Q: The target is a LytTR family transcriptional regulator from Pseudomonas.

Target sequence: MRTIITAQLFGKKLSIPFSEITHFTSGDKYVSAHYPGGELLLDEALKRIEDEFGDYLTRTHRSALVKTHLIVHLVRHIASKRGEVQLEGVDELIPVSETCLRRITGVIESRRRLAA

Starting binder: SEREAYVEAHRARLLGQRGDWSERTFNFLHELLRRRDPDADSPAAKAALGRAVEAMFERRVRRQVAGLRELLRQLD

This is the structural model for those sequences.
Amino acid sequence: MRTIITAQLFGKKLSIPFSEITHFTSGDKYVSAHYPGGELLLDEALKRIEDEFGDYLTRTHRSALVKTHLIVHLVRHIASKRGEVQLEGVDELIPVSETCLRRITGVIESRRRLAA
Amino acid sequence: SEREAYVEAHRARLLGQRGDWSERTFNFLHELLRRRDPDADSPAAKAALGRAVEAMFERRVRRQVAGLRELLRQLD
Repeated sequence: MRTIITAQLFGKKLSIPFSEITHFTSGDKYVSAHYPGGELLLDEALKRIEDEFGDYLTRTHRSALVKTHLIVHLVRHIASKRGEVQLEGVDELIPVSETCLRRITGVIESRRRLAA
Repeated sequence: SEREAYVEAHRARLLGQRGDWSERTFNFLHELLRRRDPDADSPAAKAALGRAVEAMFERRVRRQVAGLRELLRQLD
């Protein structure tokens, strides 16, 4: 497992420690590795990231993987059967698909049980 | 410079997100508050939450611009 995530910008190498990354999202061309204040654009598929780092990540959506220990709150939207999660230290909400809701609820409940 | 143009383009994109970001964040936090406090639906509570959400957005923009500048220092 890599401990440093590397990308290219302006023909040069940029790097962020995996420990600083909060979540990964996929877009049209790139996967974004998000850290507090910004993002690093990767030339890798989200599936590849999930395969390598899966012990630390939870999939919330077909386009999103989040650091499991950062999950704080879930809000479910009854009409759409989707949700959003808040991650510790992250300024944006991460979508949760219908098929992933039980997984996220399970993570939150497991953490609550261990803290008691 | 090329770096400065990149940072300003990013800042402009972030600022363009205000409306959608603020609405989604307000709705999320309001729902969390309603679970614990029946007074969360009052006009005063909603106004206070609205102000807090705008302050959060402004902090987000500052944080992300500063973070991008720090990342780009790797190119020096």

A: None of these binders has been made or tested, so every structure and outcome here is a prediction.

Q: In the first round, do the binder mutations Glu31→Asp and Leu71→Phe reduce predicted binding?

A: Yes, sharply. In the parent, the best design so far, Glu31 rests on the target's Val75, and Leu71 on its Leu14, Ile16 and Tyr35. The variant has no reliable placement, and neither mutation can be blamed alone.

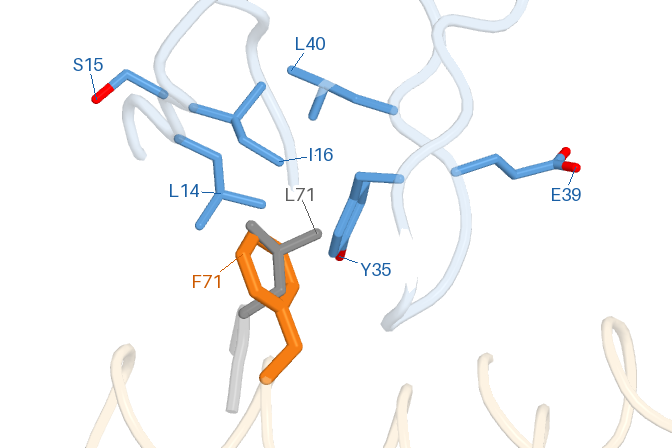
Leu71→Phe near the target's Leu14, Ile16 and Tyr35, with the old side chain gray, the new one orange and target residues blue. Throughout, dashed lines are the polar contacts of just the one model drawn; the text counts only contacts that most of the models share.

Q: Ala66→Ser: keep or toss?

A: Either, as predicted binding hardly moves. Neither side chain makes steady target contact from this spot on helix 2. The parent stays.

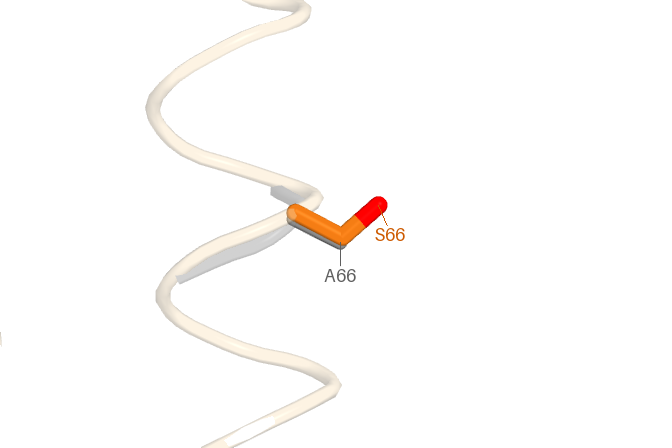
Ala66→Ser, with no target residue close enough to draw.

Q: Verdict on Glu31→Gln with Val65→Phe?

A: Detrimental, by prediction. Gln31 still rests on the target's Val75, and position 65 has no steady contact either way. The binder's Gln74 loses its hold on the target's Leu14 and Ser15, but which mutation causes that is unclear.

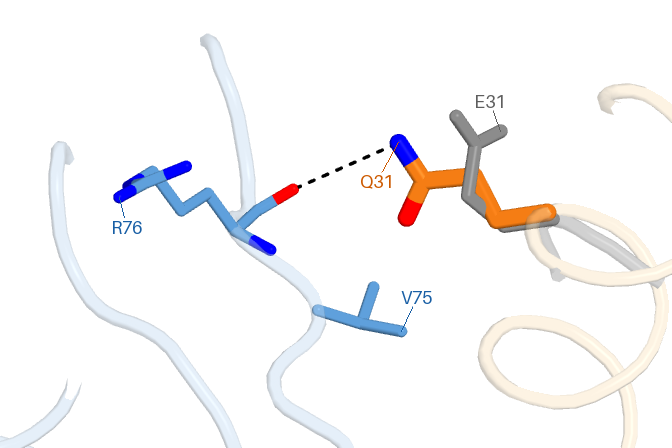
Glu31→Gln beside the target's Val75 and Arg76.

Q: After His10→Lys and Leu68→Tyr, does the binder attach better?

A: Yes, it is predicted to, and this becomes the parent. His10 had no steady partner, whereas Lys10 forms a salt bridge with the target's Glu39. Leu68 only grazed the target's Gly37; Tyr68 makes a backbone hydrogen bond to it and lies against neighboring Gly38. Either mutation, or both, may account for the gain.

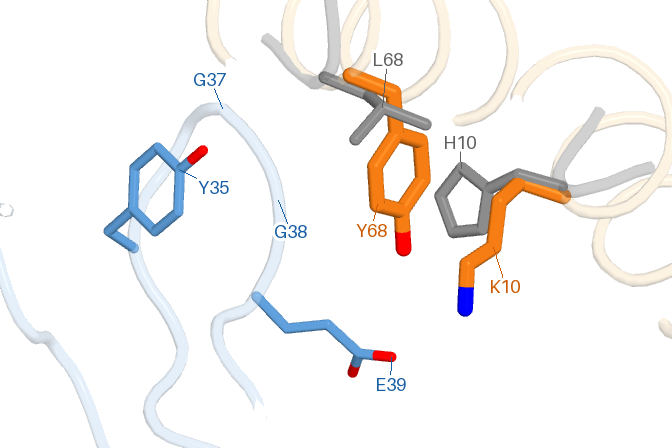
Leu68→Tyr and His10→Lys near the target's Gly37, Gly38 and Glu39.

Q: Does Gln74→Glu reduce binding?

A: No, predicted binding holds, and the parent stays. Gln74 now only brushes the target's Leu14, Ser15 and Ile16, so there is probably little to lose when Glu74 drops that contact.

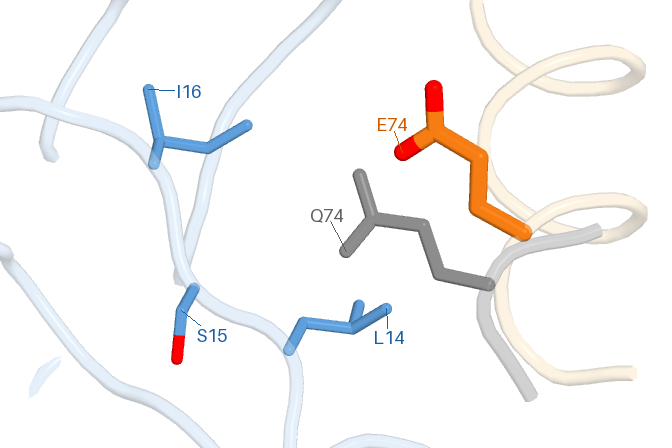
Gln74→Glu near the target's Leu14, Ser15 and Ile16.

Q: Gln74→Arg: keep or toss?

A: Keep; predicted binding improves, giving a new parent. Arginine brushes the same target strand as lightly as glutamine did, so its own contacts don't explain the gain. Elsewhere, the binder's Tyr68 trades the target's glycines for packing and a hydrogen bond with its Glu39.

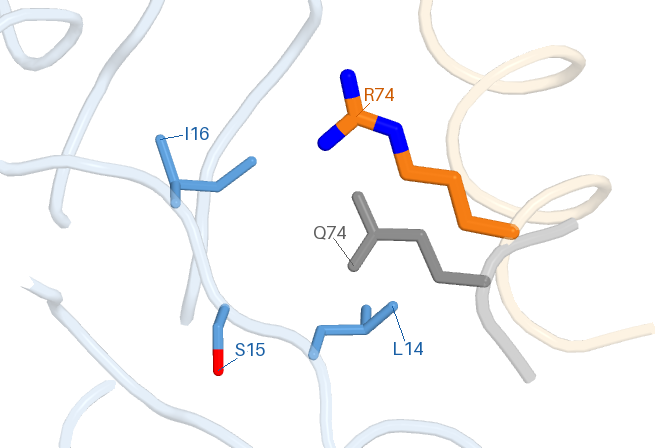
Gln74→Arg near the target's Leu14, Ser15 and Ile16.

Q: Verdict on Leu32→Trp?

A: Strongly detrimental in the model. From helix 1, Leu32 packs against the target's His73 and Val75, while tryptophan keeps only His73. The large, rigid ring probably cannot settle where leucine fits.

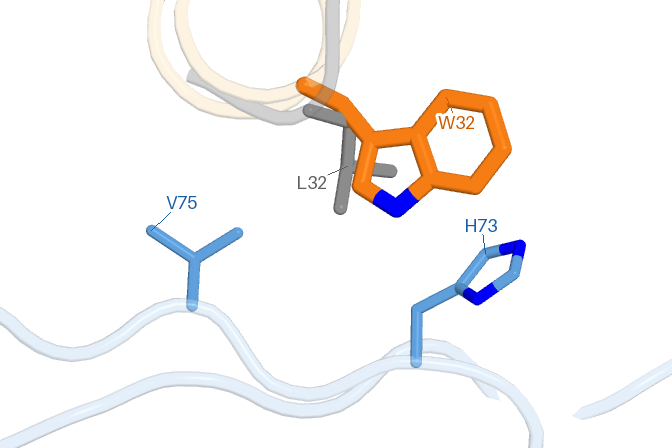
Leu32→Trp beside the target's His73 and Val75.

Q: Does the binder attach better after Arg3→Asn?

A: No, it is expected to attach less well. Arg3 sat near the target's like-charged Lys12, so removing it might seem helpful. But Asn3 only skims the target's Phe10, the binder's Glu2 leaves that ring, and its Lys10 loses the salt bridge to the target's Glu39. Those losses may outweigh any relief from repulsion.

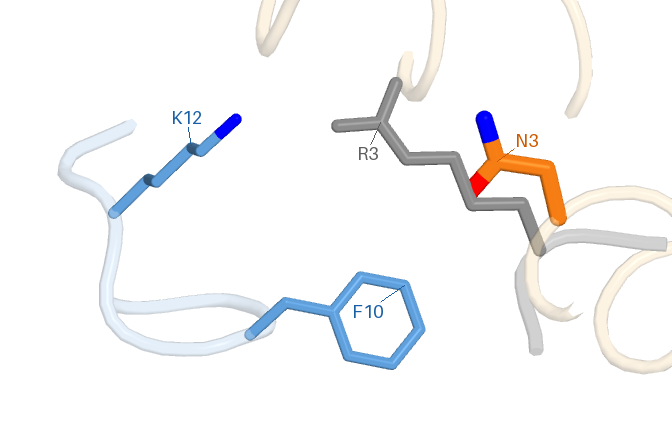
Arg3→Asn near the target's Phe10 and Lys12.

Q: Do Leu32→Thr and Leu75→Trp reduce binding?

A: Yes, the predicted drop is large. Leu32 covered the target's His73 and Val75, while Leu75 nestled against its Leu9, Lys12 and Leu14. With two hydrophobic contacts altered at once, no dependable pose emerges, and the effects cannot be separated.

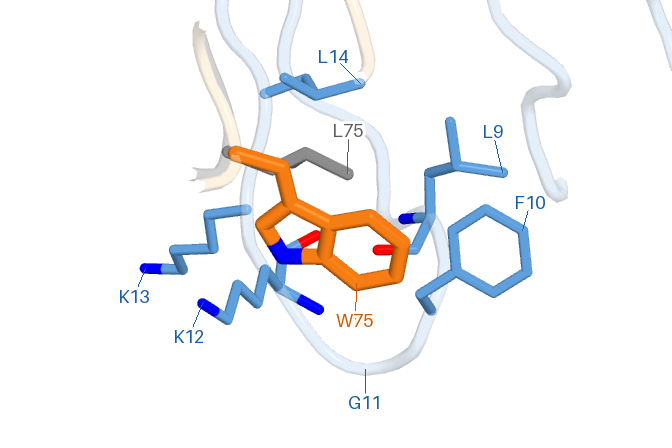
Leu75→Trp, laid onto the parent's pose, near the target's Leu9, Lys12 and Leu14.

Q: Phe28→Val: keep or toss?

A: Toss; predicted binding is far worse. Phe28 reaches from helix 1 across the target's His73, Val75, Glu84, Val85, Gln86 and Leu93. Valine is probably too short to cover that patch, and the binder's position becomes uncertain.

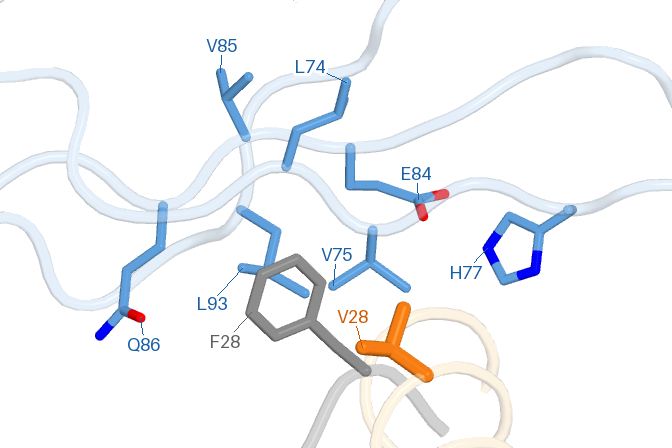
Phe28→Val facing the target's Val75, Glu84, Gln86 and Leu93.

Q: Verdict on Thr25→Trp?

A: Beneficial, by prediction, so it joins the parent. Threonine hardly reached the target's Leu93. Tryptophan spreads over the target's Gln86, Asp91, Glu92 and Leu93 and hydrogen-bonds to the Asp91 backbone. This loop seems to suit a broad ring that also carries a hydrogen-bond donor.

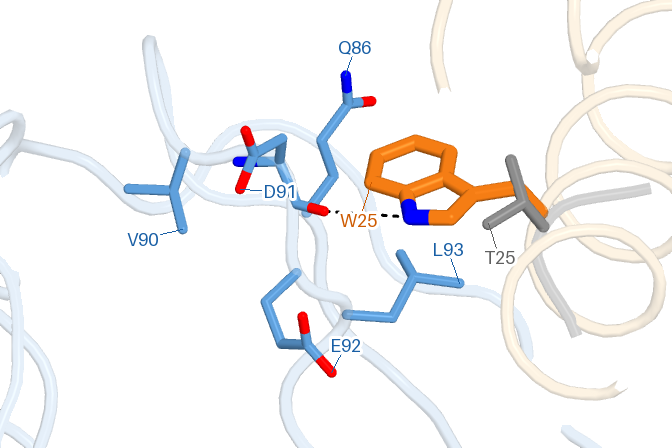
Thr25→Trp against the target's Gln86, Asp91, Glu92 and Leu93.

Q: Does the binder attach better after Glu2→Tyr?

A: No, the prediction is about as before, and the parent stays. Both side chains lean on the target's Phe10. The binder's Arg3 and Leu75 lose touch with that ring, perhaps offsetting any benefit from tyrosine.

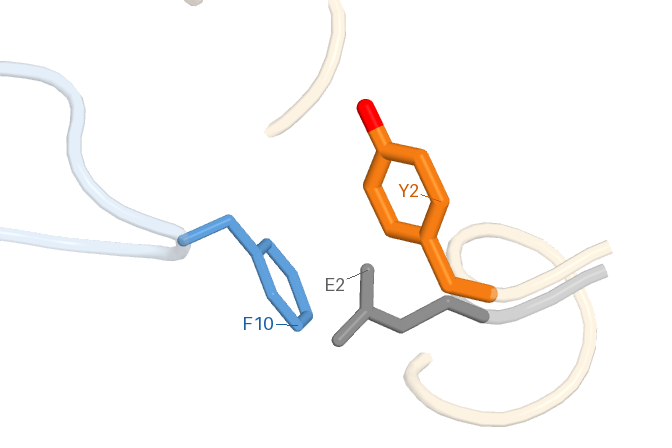
Glu2→Tyr beside the target's Phe10.

Q: Does Phe28→Pro reduce binding?

A: Yes, severely in the model, with no trustworthy pose. Proline removes the ring that spanned the target's Val75 and Leu93 and, lacking a backbone NH, may also distort helix 1.

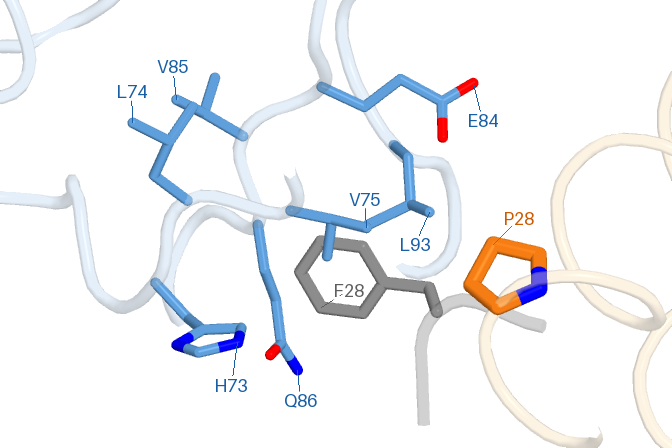
Phe28→Pro facing the target's His73, Val75, Gln86 and Leu93.

Q: Trp21→Gln: keep or toss?

A: Toss; predicted binding worsens. Trp21 lay against the target's Asp91 and hydrogen-bonded to its backbone, whereas glutamine merely grazes the target's Glu92. Glutamine can donate hydrogen bonds too, so the ring's reach and shape probably matter.

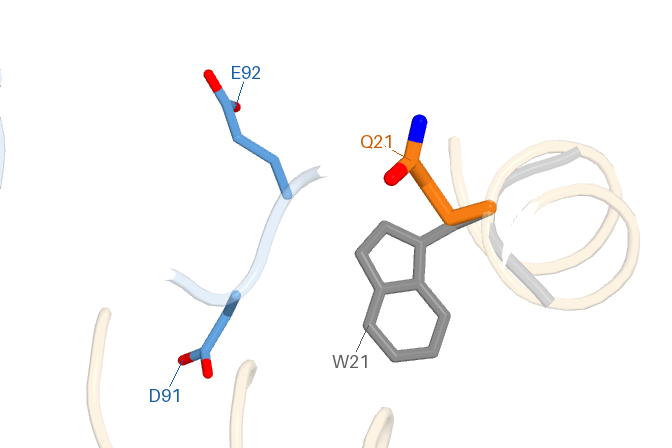
Trp21→Gln near the target's Asp91 and Glu92.

Q: Verdict on Arg24→Met with Leu32→Tyr?

A: Very detrimental, as modelled. Met24 keeps arginine's packing on the target's Leu93 but loses the hydrogen bond to its backbone and the salt bridge to the target's Glu84. Tyr32 hydrogen-bonds to the target's His73 but, like tryptophan, leaves its Val75. Either change could be costly.

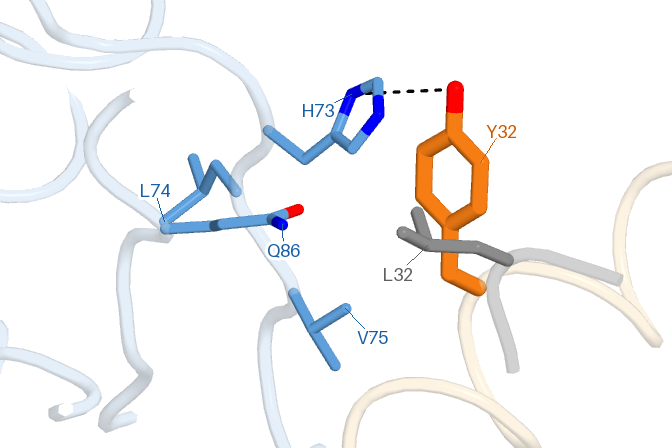
Leu32→Tyr near the target's His73 and Val75.

Q: Does the binder attach better after Arg24→Phe and Phe28→Leu?

A: No, it is predicted to attach far less well, and its placement is unreliable. Position 24 loses the charge that paired with the target's Glu84, and position 28 loses its broad ring. Leucine is not tried alone, so its share is unknown.

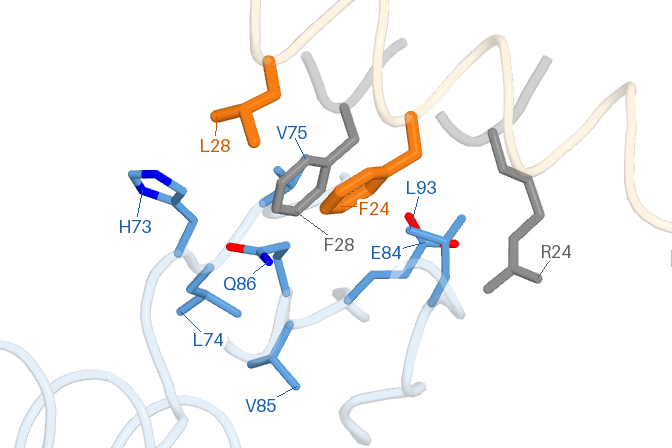
Phe28→Leu and Arg24→Phe near the target's Val75, Glu84 and Leu93.

Q: Does Phe28→Ser reduce binding?

A: Yes, predicted binding falls steeply. Of phenylalanine's target partners, small, polar serine retains only Val75. The binder's Arg35 also loses its hydrogen bond to the backbone of the target's Leu74, suggesting that the ring helps seat helix 1.

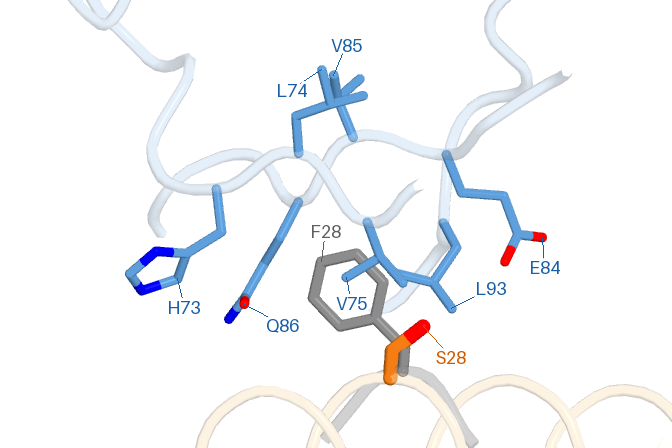
Phe28→Ser facing the target's Val75, Gln86 and Leu93.

Q: Leu32→Ser with Leu72→Phe: keep or toss?

A: Toss; predicted binding is much worse. Ser32 gives up the target's His73 and scarcely reaches its Val75, while Phe72 meets the target's Phe10 as leucine did. Position 32 is the likelier cause, though the pairing leaves that unproven.

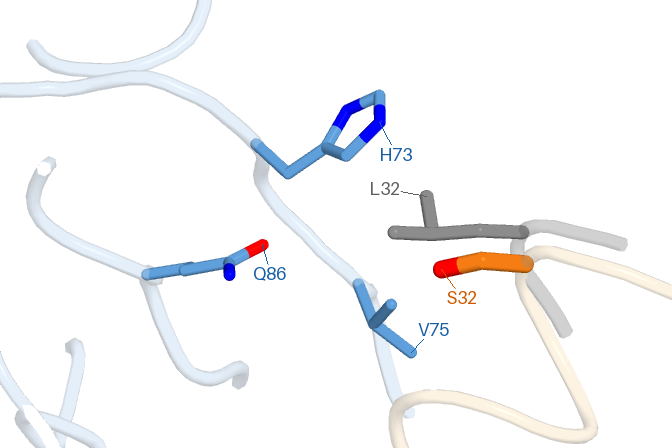
Leu32→Ser near the target's His73 and Val75.

Q: Verdict on Leu71→Phe by itself?

A: Detrimental, by prediction. Phenylalanine keeps leucine's contacts with the target's Leu9 and Leu14 and adds its Tyr35 and Leu40. However, the binder's Tyr68 no longer packs against the target's Glu39, and its Arg3 and Leu75 leave the target's Phe10. The extra bulk may displace neighboring contacts.

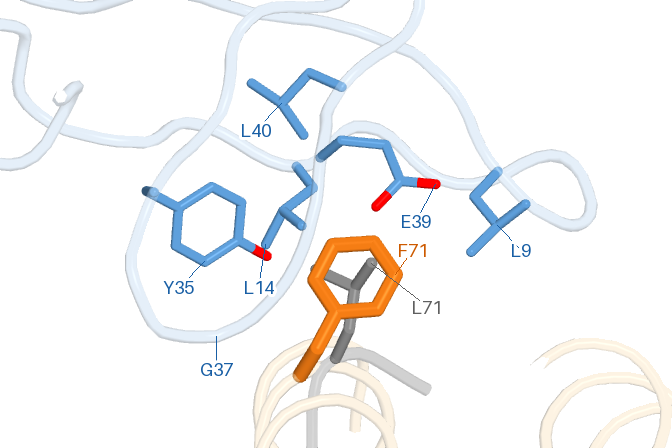
Leu71→Phe among the target's Leu9, Leu14, Tyr35 and Leu40.

Q: Which design is best overall?

A: The one carrying His10→Lys, Thr25→Trp, Leu68→Tyr and Gln74→Arg. It is predicted to bind far better than the starting binder, with a confidently modelled interface.

Final binder: SEREAYVEAKRARLLGQRGDWSERWFNFLHELLRRRDPDADSPAAKAALGRAVEAMFERRVRRQVAGYRELLRRLD

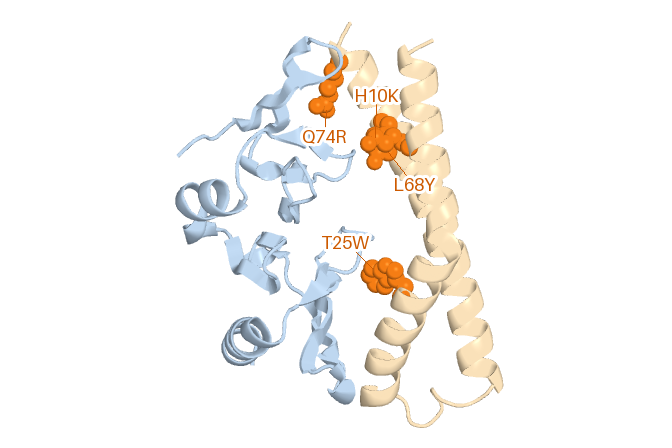
The final complex, with the target pale blue, the binder pale orange and the side chains that differ from the start as orange spheres.

Q: What does this target want from a binder?

A: On helix 1, the predictions favor phenylalanine at 28 and leucine at 32, covering the target's strands around His73 and Val75. They also favor tryptophans at 21 and 25, which both pack against the target's Asp91 and hydrogen-bond to its backbone. The binder's Arg24, Arg60 and Arg63 complement the target's acidic Glu84, Asp91 and Glu92, though none is tested alone.

On the other side, the predictions favor Lys10 and Tyr68 together at the target's Glu39, and leucine at 71 against its Leu9 and Leu14, with the binder's Leu75 packing alongside. Arginine is preferred at 3 and 74, for less evident reasons, while positions 2 and 66 tolerate the mutations tried.

The predictions argue against shrinking Phe28, replacing Trp21 with glutamine, or putting rings at 32 or 71. Added bulk pays at 25, where the old side chain fell short of the target, but costs where leucine already fits.